# Nanobody contacts on a bacterial rubredoxin-like domain

The target is a bacterial rubredoxin-like domain-containing protein, and the sequence used here may represent only one of its domains.

Target sequence: MDNKFRCKVCGYNYGDYVWGEDGKTPSFEICPCCGTTFGHEDVTIEGIQKKRRDWISGGGKWFVEKERPSNWTMEKQLNEAGIEI

Starting nanobody (VHH), 126 residues: QVQLVESGGGLVQPGGSLRLSCAASGSISSLNAMGWYRQAPGKQRELVAHIISDGRTYYADSVKGRFTISRDNAKNTVYLQMNSLKPEDTAVYYCNERPIPVTVEERRNREKYQSWGQGTQVTVSS

Co-folded model of the target and the binder:
């Protein structure tokens, strides 16, 4: 099953479609975790991988810090999303 | 709420140009997206182009290289320059404005704050 609610870069569960129900219509909303704009940095696999590398190398910081859950870890989120690094 | 005033539509021949304008007023978020959708008779409304308040843009494949979106943040106005127009560009063009949510609460309320213009007809015909 496609996980159409997860940010393709960091695996954050956005809780709503990031690229529409059809998977082809970007929302242009912003992932509060990695700061990806859906439809910009995540259009190609290469773009996804570059944004992910930059986010990880910057320490996995949240774009909207107050949205970060108190027991959050980058490893747990990536594992839940099935993202290998 | 946000009110949108569209202008610039009309009848042009193939290969011609038009420039659409959309001025937004009201309670406008500093982080928003503005843009244009279009709908031809019997077809679904489709995204043509968007521009984010930080300047980033998106274009549908069918218009890349021919259309250019820009915005004046001080005036909350977006412009769509449409060049090399084709008969398949014939449609009603709708301006859209929406704040970009950054919190869960804003996400919950996004539909409430989206605004649409009344539409302007663009007809490309010999």
């Amino acid at each position: 099953m496609d996980n159409k609610f997860r940010c393709k870069v960091c695996g954050y569960n956005y809780g709503d479609y990031v690229w529409g129900e059809d998977g082809k219509t970007p929302s242009f909303e912003i992932c509060p975790c990695c700061g990806t704009t859906f439809g910009h940095e995540d259009v190609t696999i290469e773009g996804i991988q570059k944004k992910r590398r930059d986010w990880i190398s910057g320490g996995g910081k949240w774009f909207v810090e107050k949205e970060r859950p108190s027991n959050w870890t980058m490893e747990k989120q990536l594992n839940e999303a099935g993202i290998e690094i | 709420q946000v009110q949108l005033v569209e202008s610039g539509g009309g009848l042009v021949q193939p290969g011609g140009s038009l420039r659409l304008s959309c001025a937004a007023s009201g309670s406008i978020s500093s982080l928003n997206a503005m843009g244009w959708y279009r709908q031809a008779p019997g077809k679904q409304r489709e995204l043509v182009a968007h521009i984010i308040s930080d300047g980033r843009t998106y274009y549908a494949d069918s218009v890349k290289g021919r259309f250019t979106i820009s915005r004046d943040n001080a005036k909350n106005t977006v412009y769509l320059q449409m060049n090399s127009l084709k008969p398949e560009d014939t449609a009603v063009y709708y301006c859209n404005e929406r704040p970009i949510p950054v919190t869960v609460e804003e996400r919950r309320n996004r539909e409430k704050y989206q605004s649409w213009g009344q539409g302007t007809q663009v007809t490309v015909s010999s």

Numbering is sequential along each chain and follows no antibody scheme. The site comprises the target's strand F28–C31, surrounding loop residues including Y14, D16, P26, S27, P32, H40 and F63, and the helical residue E67. All structures and binding outcomes below are computed predictions, not experimental measurements.

Each mutant is compared with its parent, the best design so far, and its mutations are carried forward only if it improves on that parent. Mutations are always in the nanobody.

## CDR2 and CDR3 around the target strand

The mutant I52V + T57N leaves predicted binding about the same, and the parent is retained. In CDR2, I52 rests against target F28, whereas the shorter valine makes no lasting contact. Position 57 has no stable partner in either form. The contact at 52 thus seems to contribute little in this background.

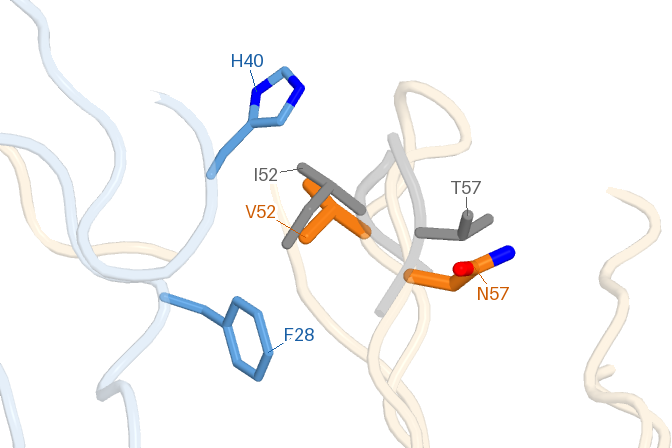
I52V + T57N beside target F28 and H40, with old side chains in gray, new ones in orange and target residues in blue. In every panel, a dashed line is a polar contact in that particular model; the text goes by what most predictions agree on, which may be fewer bonds.

P101Y + R107L is strongly disfavored by the calculation. In the parent's CDR3, P101 lies against target E29, while R107 leans on target Y14 and hydrogen-bonds to its backbone. Leucine has no side-chain donor, and tyrosine lacks the rigidity of proline. Either could matter, but the mutant cannot be placed reliably on the target.

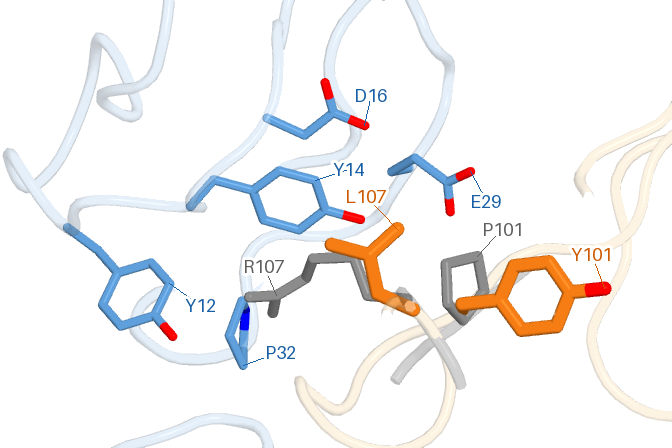
P101Y + R107L near target Y14, D16 and E29.

R98Y + R110P gives a predicted loss. Y98 hydrogen-bonds to target E29, whereas R98 bonds to the backbone of target S27. Proline at 110 gives up salt bridges to target D16 and E29, and the nanobody shifts, rearranging its CDR2 contacts. Removing positive charge beside these carboxylates is a plausible cause.

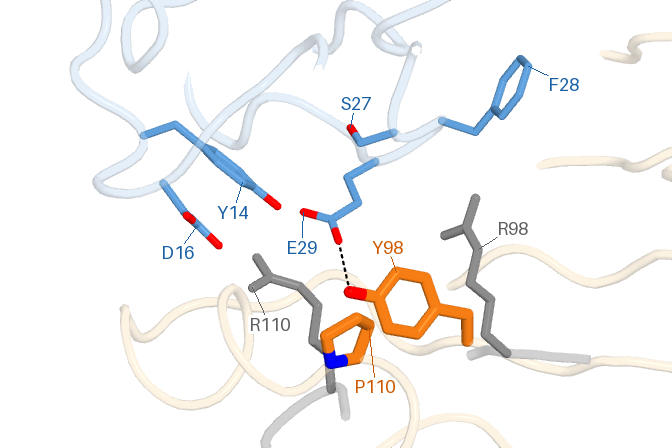
R98Y + R110P with target D16, S27 and E29.

Predicted binding is stronger for R56F + V104K, which becomes the parent. F56 keeps contact with target H40 but forgoes the arginine's hydrogen bond to T37 and salt bridge to E41. K104 lies against target E67, replacing a backbone hydrogen bond, and nanobody R107 gains a salt bridge to that glutamate. An aromatic ring beside histidine and a cation near glutamate are both reasonable matches, though their contributions cannot be separated.

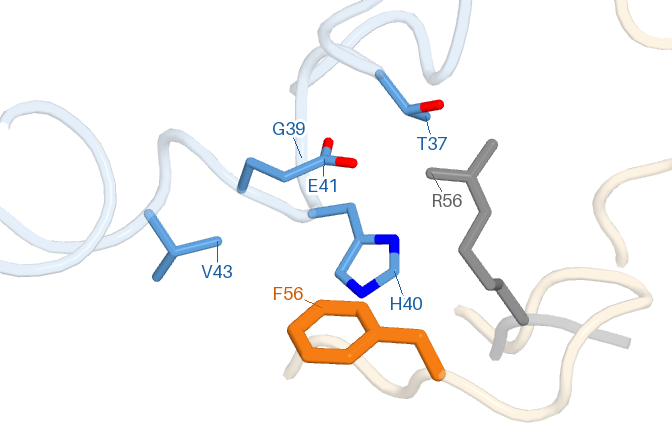
R56F among target T37, H40 and E41.

With F56W + I100R, predicted binding is weaker. Tryptophan still meets target H40, and R100 keeps the contact with target I30 while adding hydrogen bonds to T37 and the F28 backbone. Nanobody L47 loses target P26, but the contacts do not clearly explain the result. Extra hydrogen bonds do not guarantee a gain.

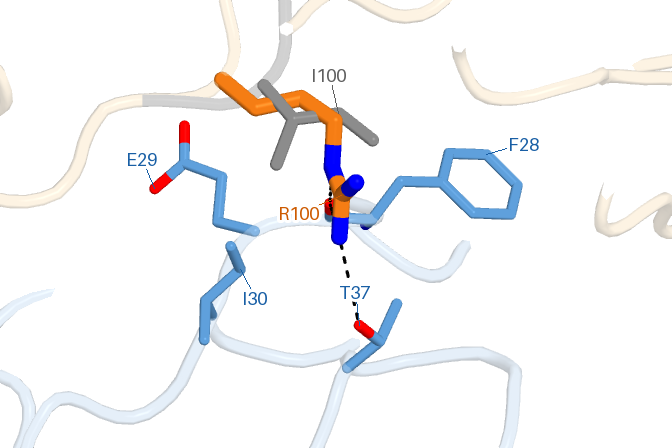
I100R beside target F28, I30 and T37.

R98L + I100V brings a large predicted loss. Valine still reaches target I30, but leucine cannot reproduce the hydrogen bond from R98 to the target S27 backbone. The nanobody shifts and sheds contacts with target W19, P26 and E67, suggesting that R98 may help set its orientation.

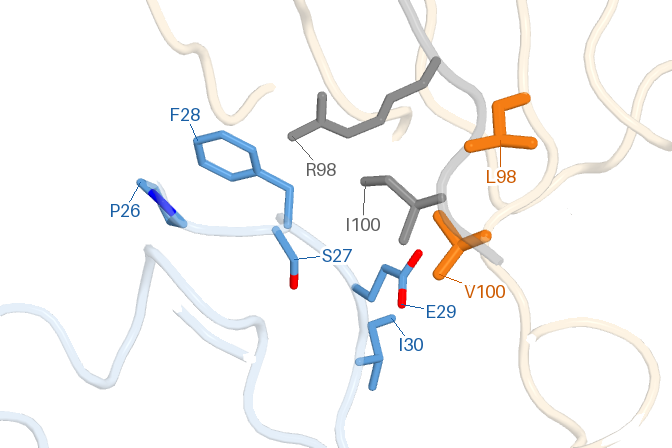
R98L + I100V along target P26–I30.

## The surface around target F28 and I30

The calculation favors Y58A + P101I, and both mutations are carried forward. The small A58 retains target P26 and F28 while giving up W19 and V43. I101 meets the hydrophobic target residues I30 and F63, where proline met E29. In the shifted complex, nanobody H50 hydrogen-bonds to the target P26 backbone and nanobody F56 reaches F28. Removing the bulky tyrosine may let CDR2 settle more closely.

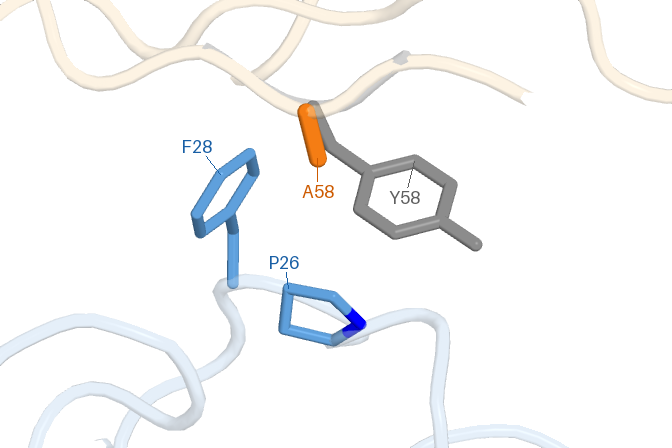
Y58A beside target P26 and F28, with the old binder superimposed on the new pose.

L31D + A33I + P99L + I100N yields a large predicted gain and becomes the parent. In CDR1, I33 joins the side chains around target F28, while D31 and L99 have no stable partners. N100 stays against target I30, but the backbone-to-backbone hydrogen bond with I30 passes from nanobody position 100 to I101. Nanobody R98 also gains a bond to the target F28 backbone. Fuller enclosure of F28 and altered strand pairing could both contribute, although no mutation is isolated.

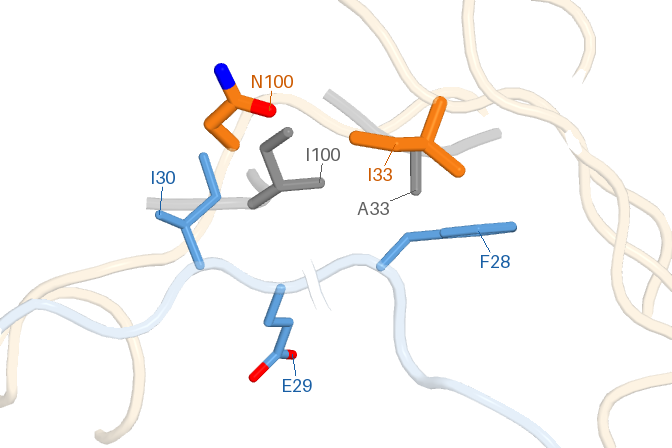
A33I and I100N against target F28, E29 and I30.

Predicted binding is much weaker for A58K + R107K. The nanobody adopts a different pose, in which K58 leaves target P26 and F28 for hydrogen bonds to G35 and T37 and a salt bridge to E41. K107 retains target Y14 but lacks the salt bridge to E67. A long, charged side chain probably fits poorly where alanine sat.

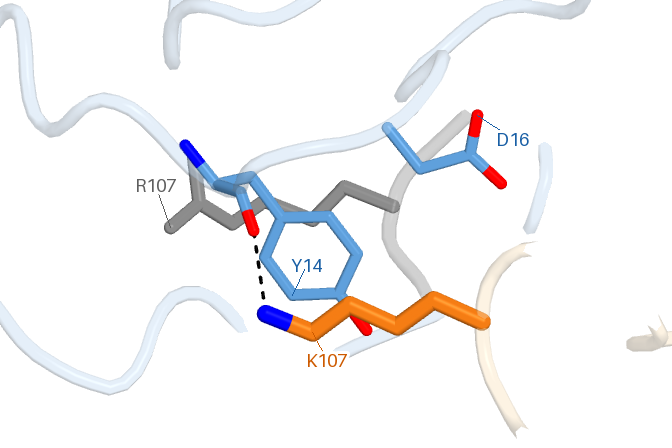
R107K near target Y14 and D16, with the old binder superimposed on the new pose.

D54L + F56N + I101K + R110H is heavily disfavored by the calculation. Neither L54 nor N56 engages the target steadily, and H110 loses the salt bridges to target D16 and E29. K101 abandons the backbone bond with target I30 and lies against F63 and V64. Nonpolar, backbone and ionic contacts disappear together, so the cause is probably shared.

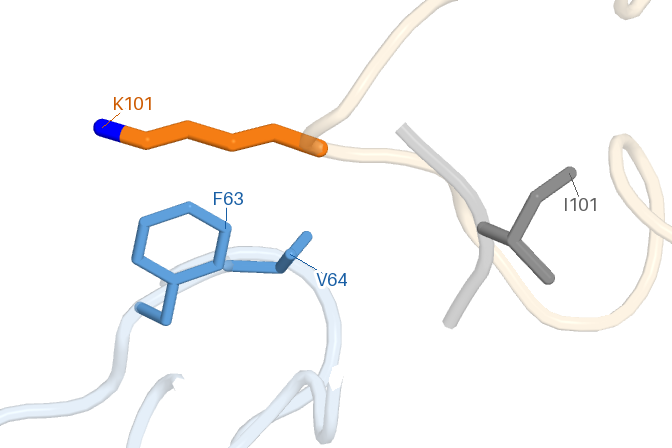
I101K near target F63 and V64, with the old binder superimposed on the new pose.

F56K + I101F produces a large predicted loss. Lysine fails to replace the ring that spans target F28 and H40. F101 remains against target E29 but no longer pairs with the I30 backbone, perhaps because its bulk displaces the loop.

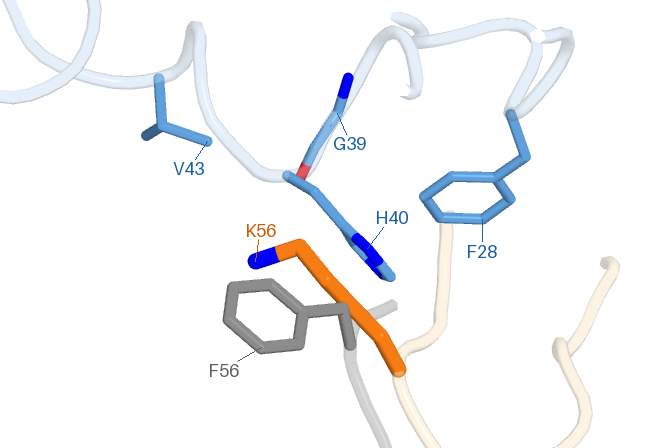
F56K beside target F28 and H40.

For I52D + R98H, predicted binding is weaker. D52 keeps target F28 and adds a hydrogen bond to H40, but H98 only grazes target E29 and loses the bonds to the S27 and F28 backbone. Histidine is probably too short to stand in for arginine, and a carboxylate beside F28 may be costly to desolvate.

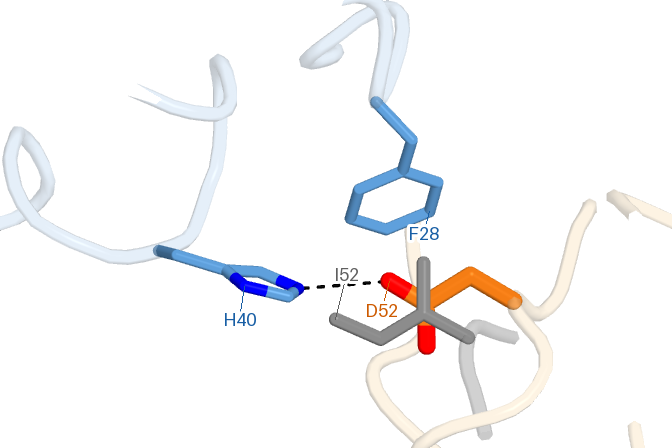
I52D with target F28 and H40.

## The Y14 and E67 flank and its neighbors

The calculation strongly disfavors H50Y + I52R + F56D + R107H. Y50 loses the hydrogen bond to target P26, and both R52 and D56 leave target F28 as the nanobody shifts. D56 bonds to target H40, while H107 trades the Y14 backbone bond and E67 salt bridge for hydrogen bonds to target D16 and E29. These new polar contacts apparently do not repay what is lost.

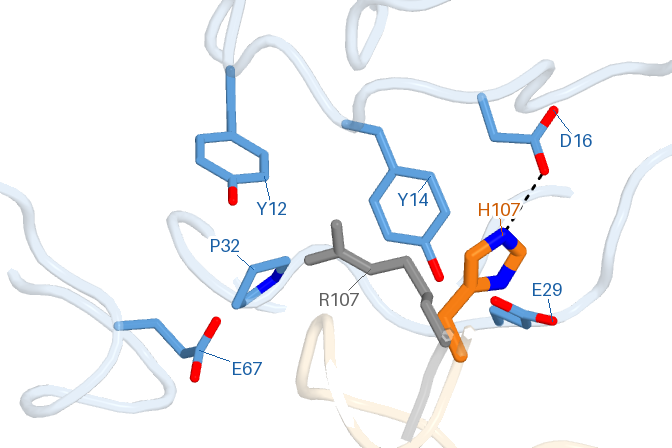
R107H among target Y14, D16, E29 and E67.

I33R + R107E makes predicted binding much weaker. No dependable arrangement of the complex emerges, so any explanation rests on the parent. There, arginine would put a charge against target F28, and glutamate would face the like-charged target E67.

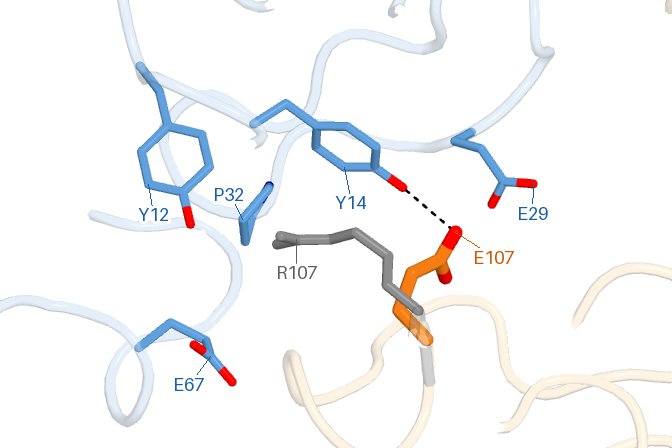
R107E near target Y14, E29 and E67.

I33V + F56W + T57I + R107S also gives a large predicted loss, with the placement again uncertain. In the parent, I33 and F56 press against target F28, and T57 brushes it. Resizing them may disturb that fit, while serine is probably too short to span target Y14 and E67.

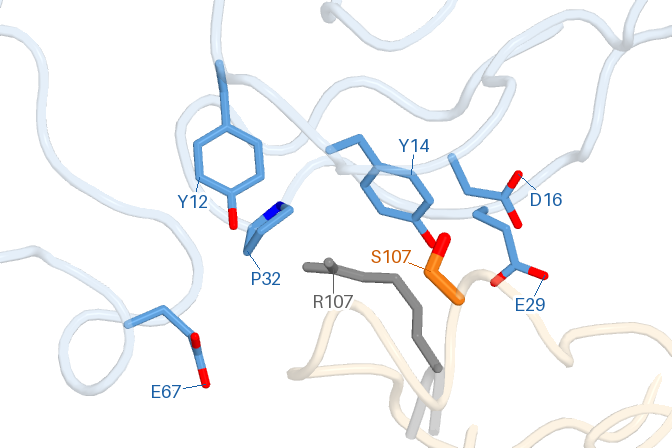
R107S near target Y14, D16 and E67.

## CDR3 along the strand and the adjoining CDR2 contacts

F56V + V102L is disfavored by the calculation. V56 keeps target F28 but loses H40. V102 nestles among target I30, P32 and F63, whereas leucine lies against E29, and the backbone bond with I30 moves back to nanobody position 100. This hydrophobic niche may have little room for more than valine.

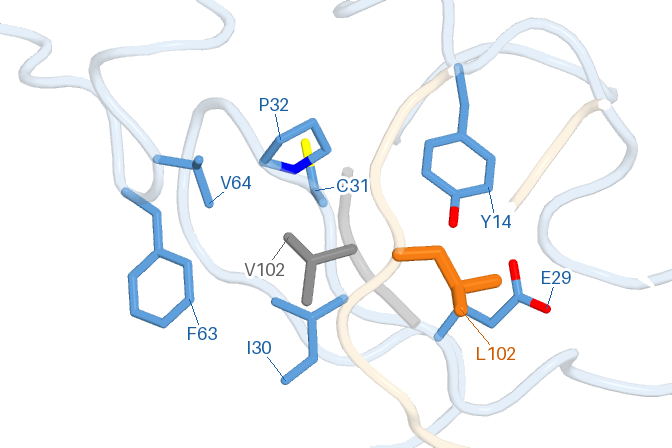
V102L with target E29, I30, P32 and F63.

With V102I + T103P + K104L + R107K, predicted binding is far weaker. Isoleucine also leaves the niche, consistent with a size limit. L104 preserves the backbone bond to target E67, but P103 scarcely reaches that residue and K107 forms no salt bridge with it. Nanobody E105 now approaches E67, which probably adds repulsion.

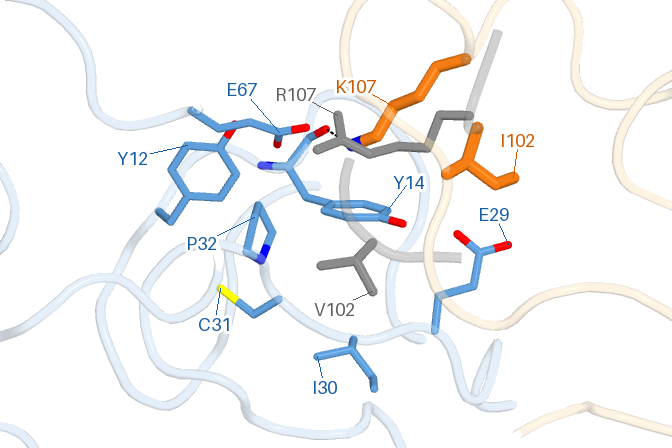
V102I and R107K near target Y14, I30, P32 and E67.

N100S + R110D results in a large predicted loss. S100 takes over the backbone bond to target I30 from I101, and the nanobody shifts. D110 makes no lasting contact, as expected for a negative charge placed where arginine paired with target D16 and E29.

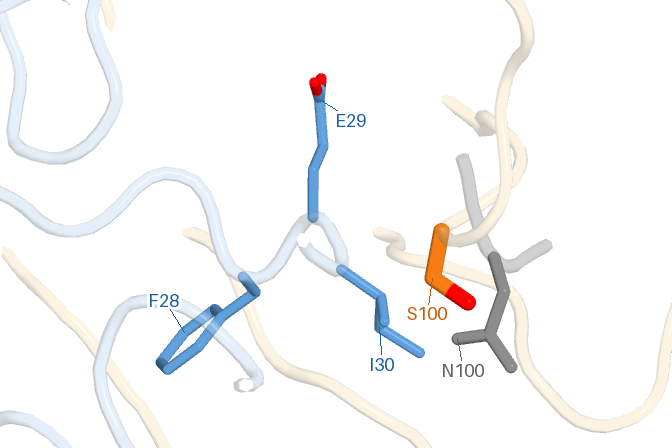
N100S alongside target F28, E29 and I30.

I52P + F56L + R98K + R110H is strongly disfavored by the calculation. The mutations alter the parent's nonpolar contacts with target F28, its hydrogen bonds to the S27 and F28 backbone, and its salt bridges to D16 and E29. The modelled complex is too uncertain to show which matters most.

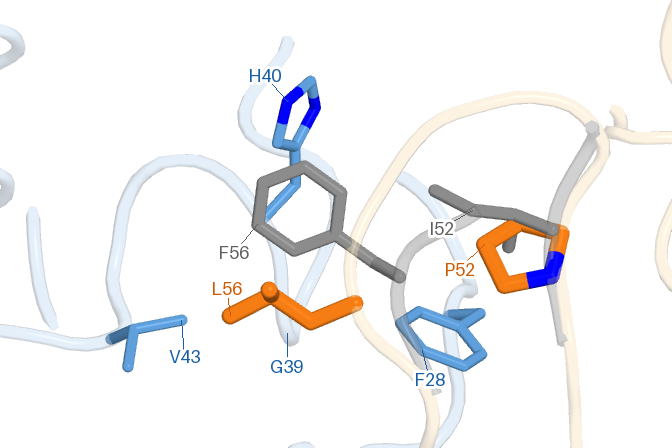
I52P and F56L near target F28 and H40, with the mutant superimposed on the parent's pose.

## The interface as a whole

The best design carries L31D + A33I + R56F + Y58A + P99L + I100N + P101I + V104K. Its predicted binding is much stronger than that of the starting nanobody, and its interface is modelled with confidence.

Final sequence: QVQLVESGGGLVQPGGSLRLSCAASGSISSDNIMGWYRQAPGKQRELVAHIISDGFTAYADSVKGRFTISRDNAKNTVYLQMNSLKPEDTAVYYCNERLNIVTKEERRNREKYQSWGQGTQVTVSS

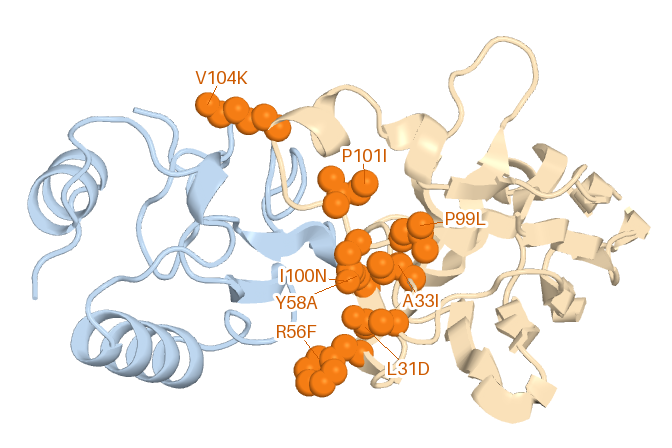
The final complex, with the target in pale blue, the nanobody in pale orange and side chains that differ from the start as orange spheres.

Because every mutant combines mutations, preferences at single positions remain inferences. The predictions favor a largely nonpolar enclosure for target F28, built from nanobody I33, I52, a small A58 and an aromatic F56 that also reaches target H40. Beside these, H50 and R98 supply hydrogen bonds to the target backbone. Along the strand, the favored arrangement pairs the backbone of nanobody I101 with target I30 and seats a compact V102 against target P32 and F63.

On the acidic flank, the predictions favor arginine at 107 for target Y14 and E67, and at 110 for target D16 and E29. They argue against charged residues around target F28, larger side chains at nanobody position 102, and replacing R98, R107 or R110. Every mutant that replaces one of these arginines is disfavored, even when lysine preserves the charge.